Mutating a nanobody against a blue copper domain protein

The target was a blue (type 1) copper domain-containing protein from Alphaproteobacteria.

Target sequence: MFLDRRTVTAMLVGLGFSGRAAWAQGKTVDVSMAQSPKMRFVPETVTVKAGDTVKWTNPHNISHTVTFDPSKAATAANAALPAGVEPFDSGAVEEEGTFSHTFTVKGTYKYVCAYHEAMGMVGTVIVT

Starting nanobody, numbered sequentially along the chain: DVQLVESGGGLVQPGGSLRLSCAASGDIFVIFEMGWYRQAPGKQRELVATILYLGIAIYADSVKGRFTISRDNAKNTVYLQMNSLRPEDTAVYYCNAINYYYDEPDVLYWGQGTLVTVSS

Here is the predicted structure of the unmutated complex.
């Protein structure tokens, strides 16, 4: 069921956007999937503006997920989404893998690693 | 320090079964998670199955219904029962263990791997 859903920061390759593409693109904010000293998202909380992209990177040899889906979380509140936002999930992010998502709807997005939620591997994206 | 020793790999025909074992030994205080990963030639290492801190088993989609992970806590040993084996299950299978301590760093251990070959 997993398509490779790495959402790279899209360079809009369209004739109508070439002169303004940089203005339409937001910033990319990095989050690392840390293993030591504890498995966690670093930073655990990031604040971005609508239109910004968050890029998760797993530099370690333990699989993780970036799961914005209350139905896949052990505690639904740990993956709570703003009203009207459809759930989404990276699937397994293996060593050296990445997952990117561009946030367009303002609000507070909570997410988990579906494998390691019980050990406290949870995160927050605040979109302003 | 902790050592992990895998056993049970080998050559098996499609549709066959194997049982992998991985025993942890050494300076073992607490092991919260044990699991199995695999790496086929030219591919990245991927999760096969793991037993989490609370005993919940998680499986990769490709092995659900065919593989069963279990553990014997008294022996610090994890098992992988592999049934209905397919050629695409051919890989080196690695055991891992993660010790979780309260205010201490998590510590990750890997075994040397055991080869599973599924071929007619």
């Amino acid at each position: 069921m997993f398509l490779d859903r790495r959402t790279v920061t899209a360079m809009l390759v369209g004739l109508g956007f070439s002169g303004r593409a940089a203005w339409a693109q937001g910033k990319t904010v990095d989050v690392s999937m840390a293993q030591s000293p504890k498995m966690r998202f670093v930073p655990e909380t990031v604040t971005v503006k609508a239109g910004d992209t968050v890029k998760w990177t797993n530099p370690h040899n333990i699989s993780h997920t970036v799961t914005f889906d209350p139905s896949k979380a052990a505690t639904a509140a740990n993956a709570a989404l703003p009203a009207g936002v459809e759930p989404f999930d990276s699937g397994a992010v293996e060593e050296e893998g990445t997952f990117s998502h561009t946030f367009t709807v303002k609000g507070t997005y909570k997410y988990v690693c579906a494998y390691h939620e019980a050990m406290g591997m949870v995160g927050t994206v605040i979109v302003t | 320090d902790v050592q992990l020793v895998e056993s049970g790999g080998g050559l098996v025909q499609p549709g066959g079964s194997l049982r992998l074992s991985c025993a942890a030994s050494g300076d073992i205080f607490v092991i919260f998670e044990m699991g199995w990963y695999r790496q086929a030639p030219g591919k990245q290492r991927e999760l096969v199955a793991t037993i989490l801190y609370l005993g919940i088993a998680i499986y990769a989609d490709s092995v659900k219904g065919r593989f069963t992970i279990s553990r014997d806590n008294a022996k610090n040993t994890v098992y992988l029962q592999m049934n209905s084996l397919r050629p695409e299950d051919t890989a080196v299978y690695y055991c891992n263990a993660i010790n979780y301590y309260y205010d201490e760093p998590d510590v990750l251990y890997w075994g040397q791997g055991t080869l599973v070959t599924v071929s007619s």

Nothing here was measured; all structures and binding effects were computational predictions.

1. The first variant changed D to V at position 106, in the binder's CDR3 loop. The starting design, which served as the first template, had no reliable pose, so the contacts of D106 were unknown. The model expected binding to fall. The variant could not be placed reliably either, leaving the loss unexplained.

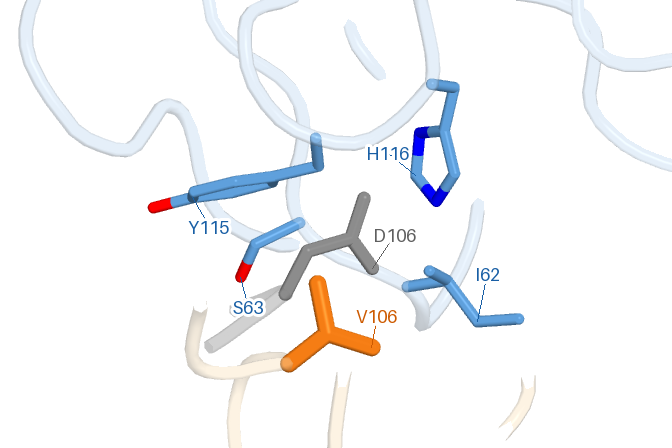
D to V at position 106, with the old side chain in gray, the new one in orange, and target I62, S63, Y115 and H116 in blue. Here and below, any dashes link polar atoms that lie close in one sampled model; the text counts only contacts that most of the models share.

2. Next came I to T at position 98, another CDR3 residue with unknown contacts. So mutated, the binder was predicted to bind less strongly. No dependable pose emerged to suggest why, and the template was retained.

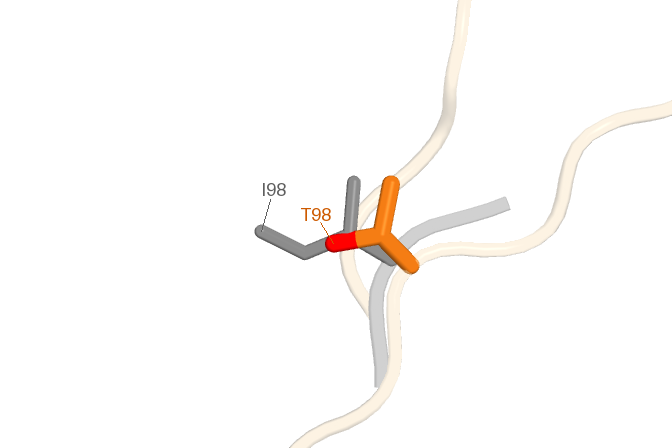
I to T at position 98, with no target residue near enough to draw.

3. This variant combined I to V at position 58 in CDR2 with Y to I at position 100 and Y to F at position 102 in CDR3, all without known contacts. Modeling suggested that the binder lost affinity. Its placement stayed uncertain, and no single mutation could be blamed.

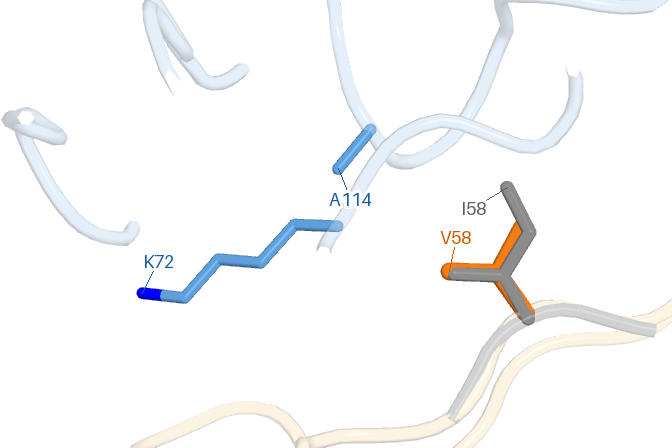
I to V at position 58, with target K72 and A114.

4. Y to W at position 100 replaced a tyrosine whose partners were still unknown. The mutation strengthened the predicted interaction. The binder now took a defined pose, with W100 against target M119. The broad indole ring plausibly gave the flexible methionine a better nonpolar surface to rest on. This variant became the template.

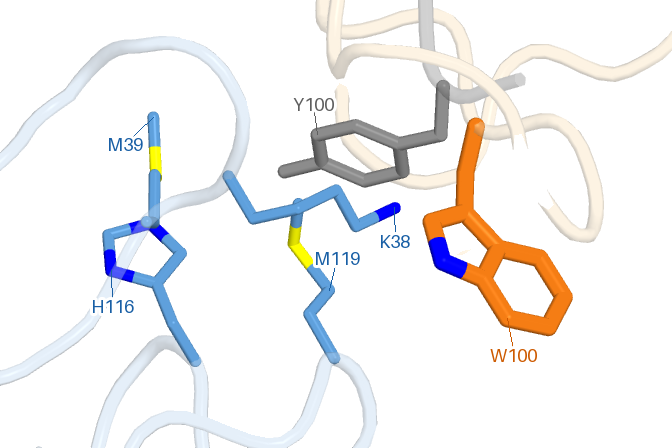
Y to W at position 100, with target K38, M39, H116 and M119.

5. Three CDR3 mutations came together: I to V at position 98, Y to I at position 101 and P to H at position 105. In the template, I98 lay against target M39, Y101 grazed target K38 and P105 rested on target P37. In the predictions, the variant fell far short of the template and lost its defined pose. Disturbed packing at positions 98 and 105 was a possible cause.

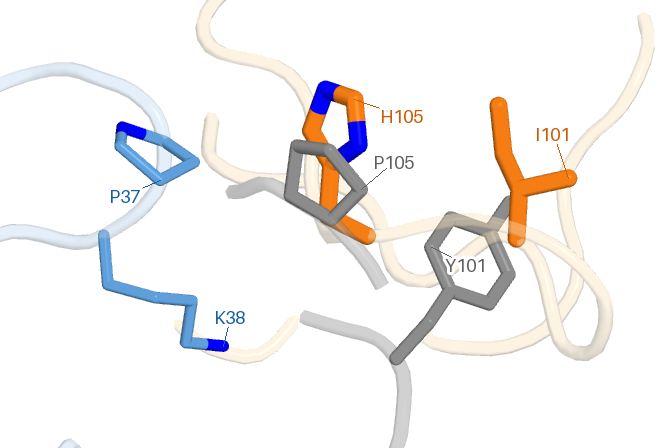
P to H at position 105 and Y to I at position 101, with target P37 and K38.

6. D to V at position 106 was repeated on the new template. Here D106 formed a salt bridge with target K38, hydrogen-bonded to the backbones of target P37 and M39, and pressed against target K38 and M119. The model expected binding to fall sharply, and no reliable pose remained. Valine has no charge to pair with lysine, an interaction this template may have depended on.

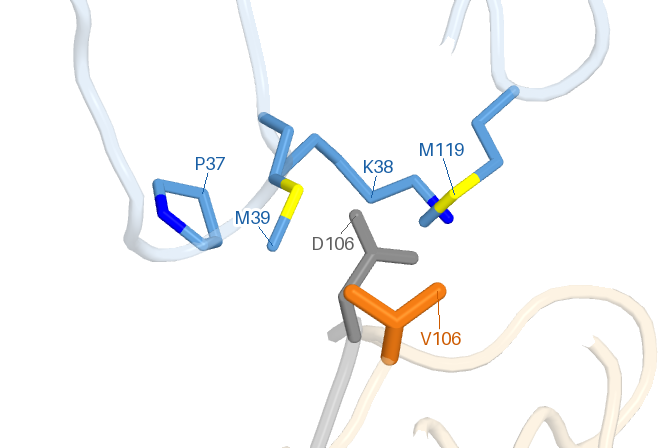
D to V at position 106, with target P37, K38, M39 and M119.

7. The next variant carried I to F at position 58, N to L at position 96 and I to Y at position 98. The old residues had respectively touched target Y115, brushed target I62 and touched target M39. With these mutations, the binder was expected to bind far less strongly. Its pose was uncertain, perhaps because three bulkier side chains crowded the interface.

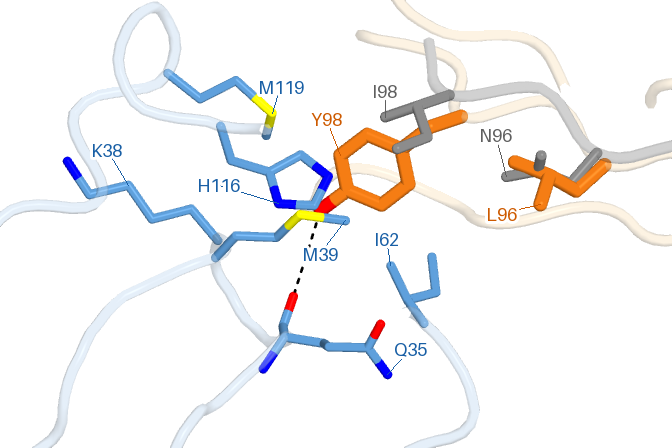
I to Y at position 98 and N to L at position 96, with target Q35, K38, M39, I62, H116 and M119.

8. L to Y at position 52 accompanied W to D at position 100 and Y to E at position 101. Binder L52, in CDR2, had skimmed target Y115, while W100 met target M119 and Y101 just reached target K38. Modeling suggested a large loss of affinity, with no trustworthy pose. Trading an indole for a carboxylate beside methionine was a likely cost, though it was not tested alone.

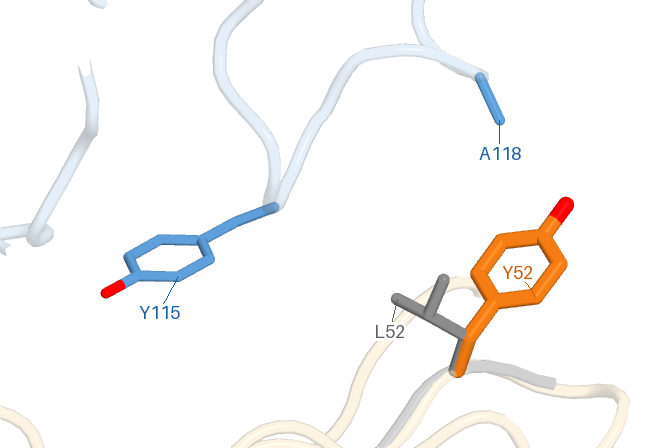
L to Y at position 52, with target Y115 and A118.

9. D to S at position 106 put a small polar residue in place of the aspartate paired with target K38. This weakened the predicted interaction, though less than valine had. The pose again became uncertain, suggesting that a neutral hydroxyl could not stand in for the carboxylate in this template.

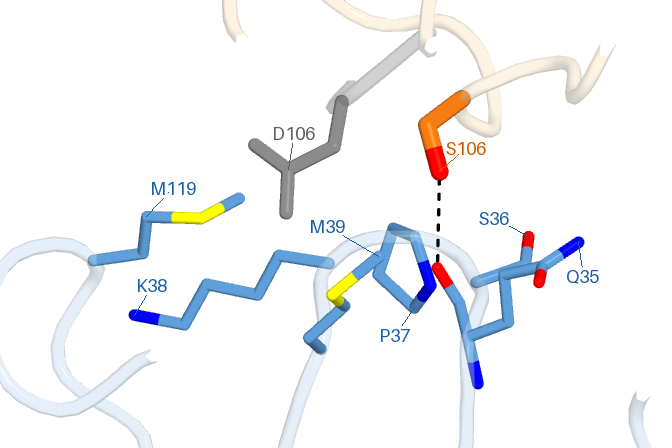
D to S at position 106, with target Q35, S36, P37, K38, M39 and M119.

10. I to Y at position 58 altered a CDR2 residue that leaned on target Y115. When assessed, the variant was predicted to underperform the template by a wide margin. It lacked a settled pose, so the larger ring may not have fitted the way this template sat on the target.

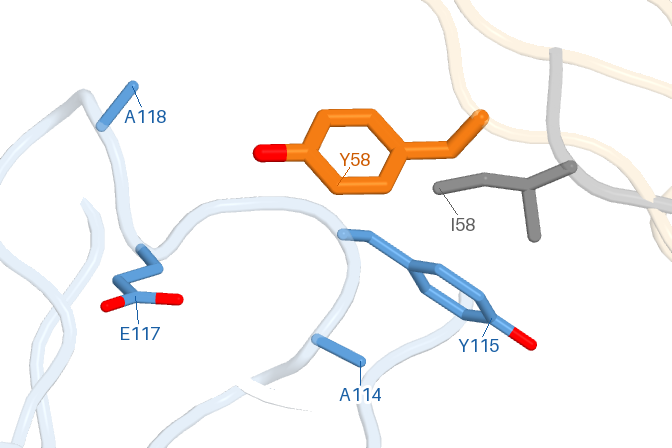
I to Y at position 58, with target A114, Y115, E117 and A118.

11. P to L at position 105 replaced the proline resting on target P37. The model expected binding to fall, and the new contacts could not be assigned. Proline restricts the backbone, so it may have shaped CDR3 as well as supplying a compact nonpolar contact.

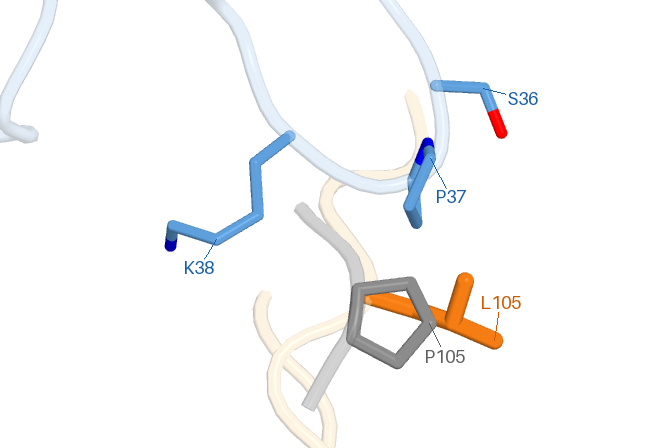
P to L at position 105, with target S36, P37 and K38.

12. F to W at position 32 and E to Q at position 33, both in CDR1, joined P to G at position 105. Binder F32 had contacted target A118 and M119, E33 had hydrogen-bonded to target H116, and P105 had met target P37. The mutated binder was predicted to bind much less strongly and had no clear pose. Added bulk, an altered hydrogen bond or a looser loop could each have contributed.

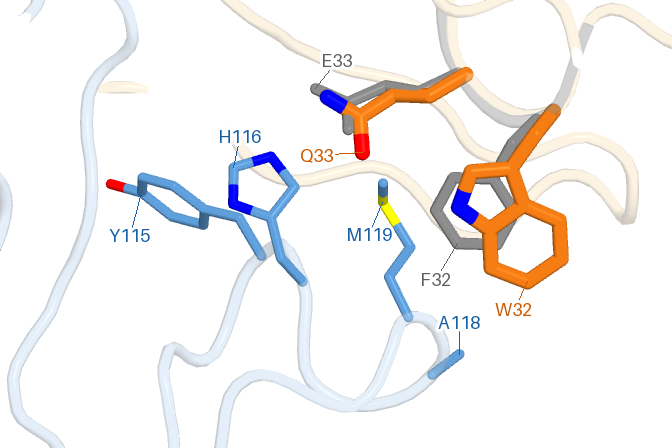
F to W at position 32 and E to Q at position 33, with target Y115, H116, A118 and M119.

13. This variant combined F to R at position 32, D to P at position 106 and L to A at position 108. Binder F32 had lain against target A118 and M119, D106 had bonded to target P37, K38 and M39, and L108 had touched target I62. Modeling suggested a steep drop in affinity, and the pose was unresolved. Lost nonpolar packing may have played a part, as may proline's lack of both a charge and a backbone NH.

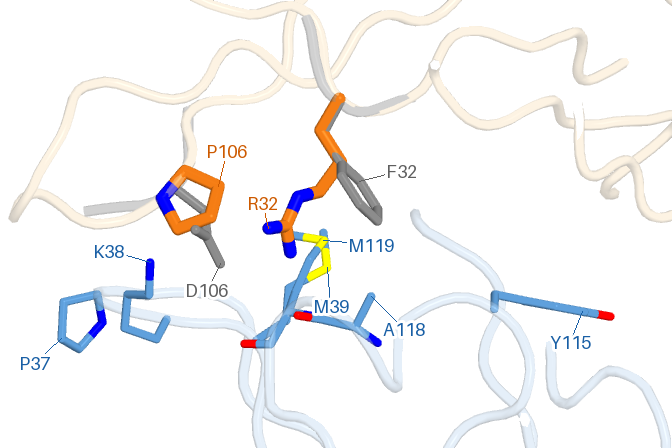
D to P at position 106 and F to R at position 32, with target P37, K38, M39, Y115, A118 and M119.

14. I to Y at position 58, Y to N at position 101 and D to V at position 106 came together. Binder I58 had touched target Y115, Y101 had grazed target K38, and D106 had engaged target P37, K38, M39 and M119. The combination strengthened the predicted interaction and became the template. Y58 kept the contact with target Y115 and added a hydrogen bond to the backbone of target A114. V106 nestled against target M39 and M119, while N101 had no lasting partner. Elsewhere, binder E104 lost a backbone hydrogen bond to target K38, and binder W110 lost contact with target I62. Y58 and V106 had each been strongly disfavored alone, so their effects depended on context. Perhaps releasing target K38 let the binder settle where both fitted, but the role of N101 was never isolated.

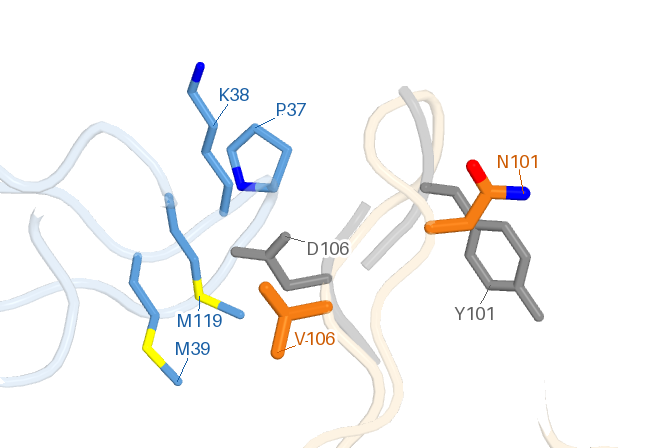
D to V at position 106 and Y to N at position 101, with target P37, K38, M39 and M119.

15. Next were V to S at position 30, F to Y at position 32 and Y to P at position 102. Of the old residues, only F32 had steady partners, target A118 and M119. The variant outperformed the template in the predictions and replaced it. Y32 preserved the same packing, and neither S30 nor P102 engaged the target. The contacts did not explain the gain.

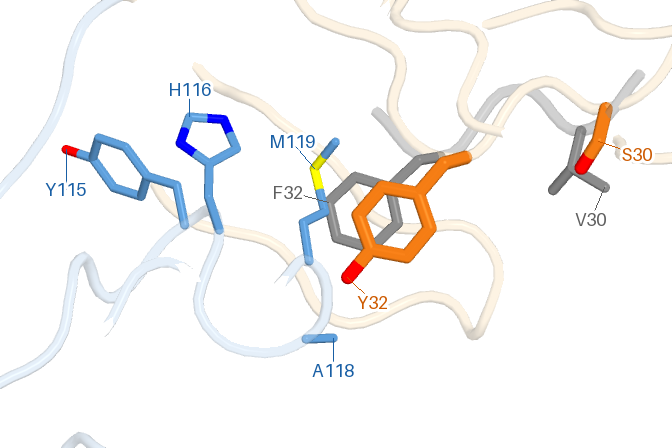
F to Y at position 32 and V to S at position 30, with target Y115, H116, A118 and M119.

16. F to S at position 29 removed a CDR1 ring that had no persistent contact with the target. The model expected binding to rise, and the mutation was carried forward. S29 had no steady partner either, so any benefit was probably indirect, perhaps through the shape of the loop.

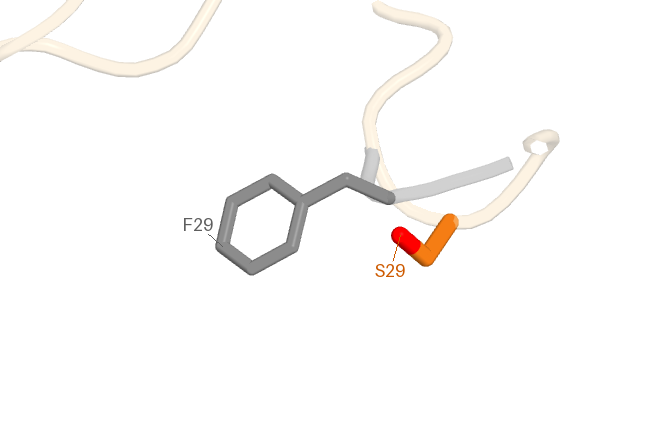
F to S at position 29, with no target residue near enough to draw.

17. E to R at position 104, V to E at position 107 and L to N at position 108 were made together. Only L108 had steady contacts, with target Q35 and I62. This binder was predicted to bind far less strongly and could not be placed with confidence. A polar amide probably suited target I62 less well than leucine, though the charge changes could also have been responsible.

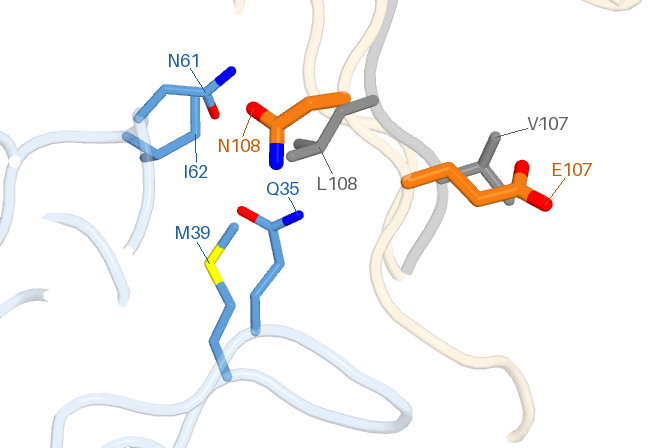
L to N at position 108 and V to E at position 107, with target Q35, M39, N61 and I62.

18. E to R at position 104 was then made alone, reversing the charge of a residue with no regular target partner. Modeling suggested that the binder lost much of its affinity. R104 found no steady partner, but the pose shifted, and binder E46 no longer sat near the like charge of target E94. That separation should have eased repulsion, so the contacts did not explain the loss. The result did suggest that R104 could have accounted for much of the previous variant's decline.

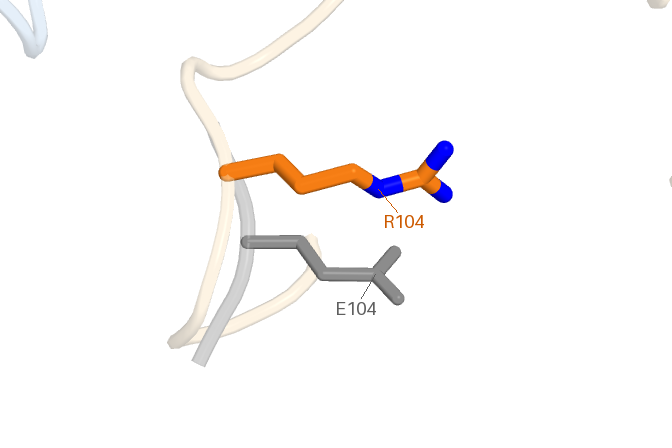
E to R at position 104, with no target residue near enough to draw.

The best design was variant 16, which carried S29, S30, Y32, Y58, W100, N101, P102 and V106. It was predicted to bind far better than the starting nanobody, with moderate confidence in its interface.

Final sequence: DVQLVESGGGLVQPGGSLRLSCAASGDISSIYEMGWYRQAPGKQRELVATILYLGIAYYADSVKGRFTISRDNAKNTVYLQMNSLRPEDTAVYYCNAINWNPDEPVVLYWGQGTLVTVSS

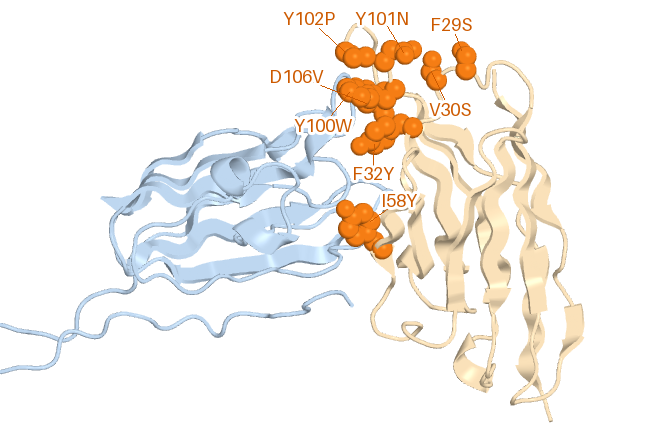
The whole final complex, with the target in pale blue, the binder in pale orange, and side chains that differ from the start as orange spheres.

Overall, the predictions favored nonpolar cover for target M39 and M119. Binder Y32 and W100 offered aromatic rings to target M119, I98 met target M39 and I62, and V106 touched both methionines while forming a backbone hydrogen bond with target P37. Proline was preferred at binder position 105, against that same target proline. Y58 supplied a ring for target Y115 and a hydrogen bond to target A114, but Y58 and V106 were favored only when introduced together with N101.

The modeled interface also used unchanged residues. Binder E33 hydrogen-bonded to target H116, and binder Y37, L108 and W110 gathered large side chains around target I62. In the framework, binder L47 lay against target S63 and Y115, while binder Y37, Q44 and L47 hydrogen-bonded to target S63, E95 and E94, respectively.

Outside the interface, the predictions favored serine over phenylalanine at binder position 29 and strongly disfavored arginine at 104. They also argued against replacing binder D106 on its own and, on the weaker evidence of combined mutations, against an acid at 100, extra bulk at 98, and small or polar residues at 108.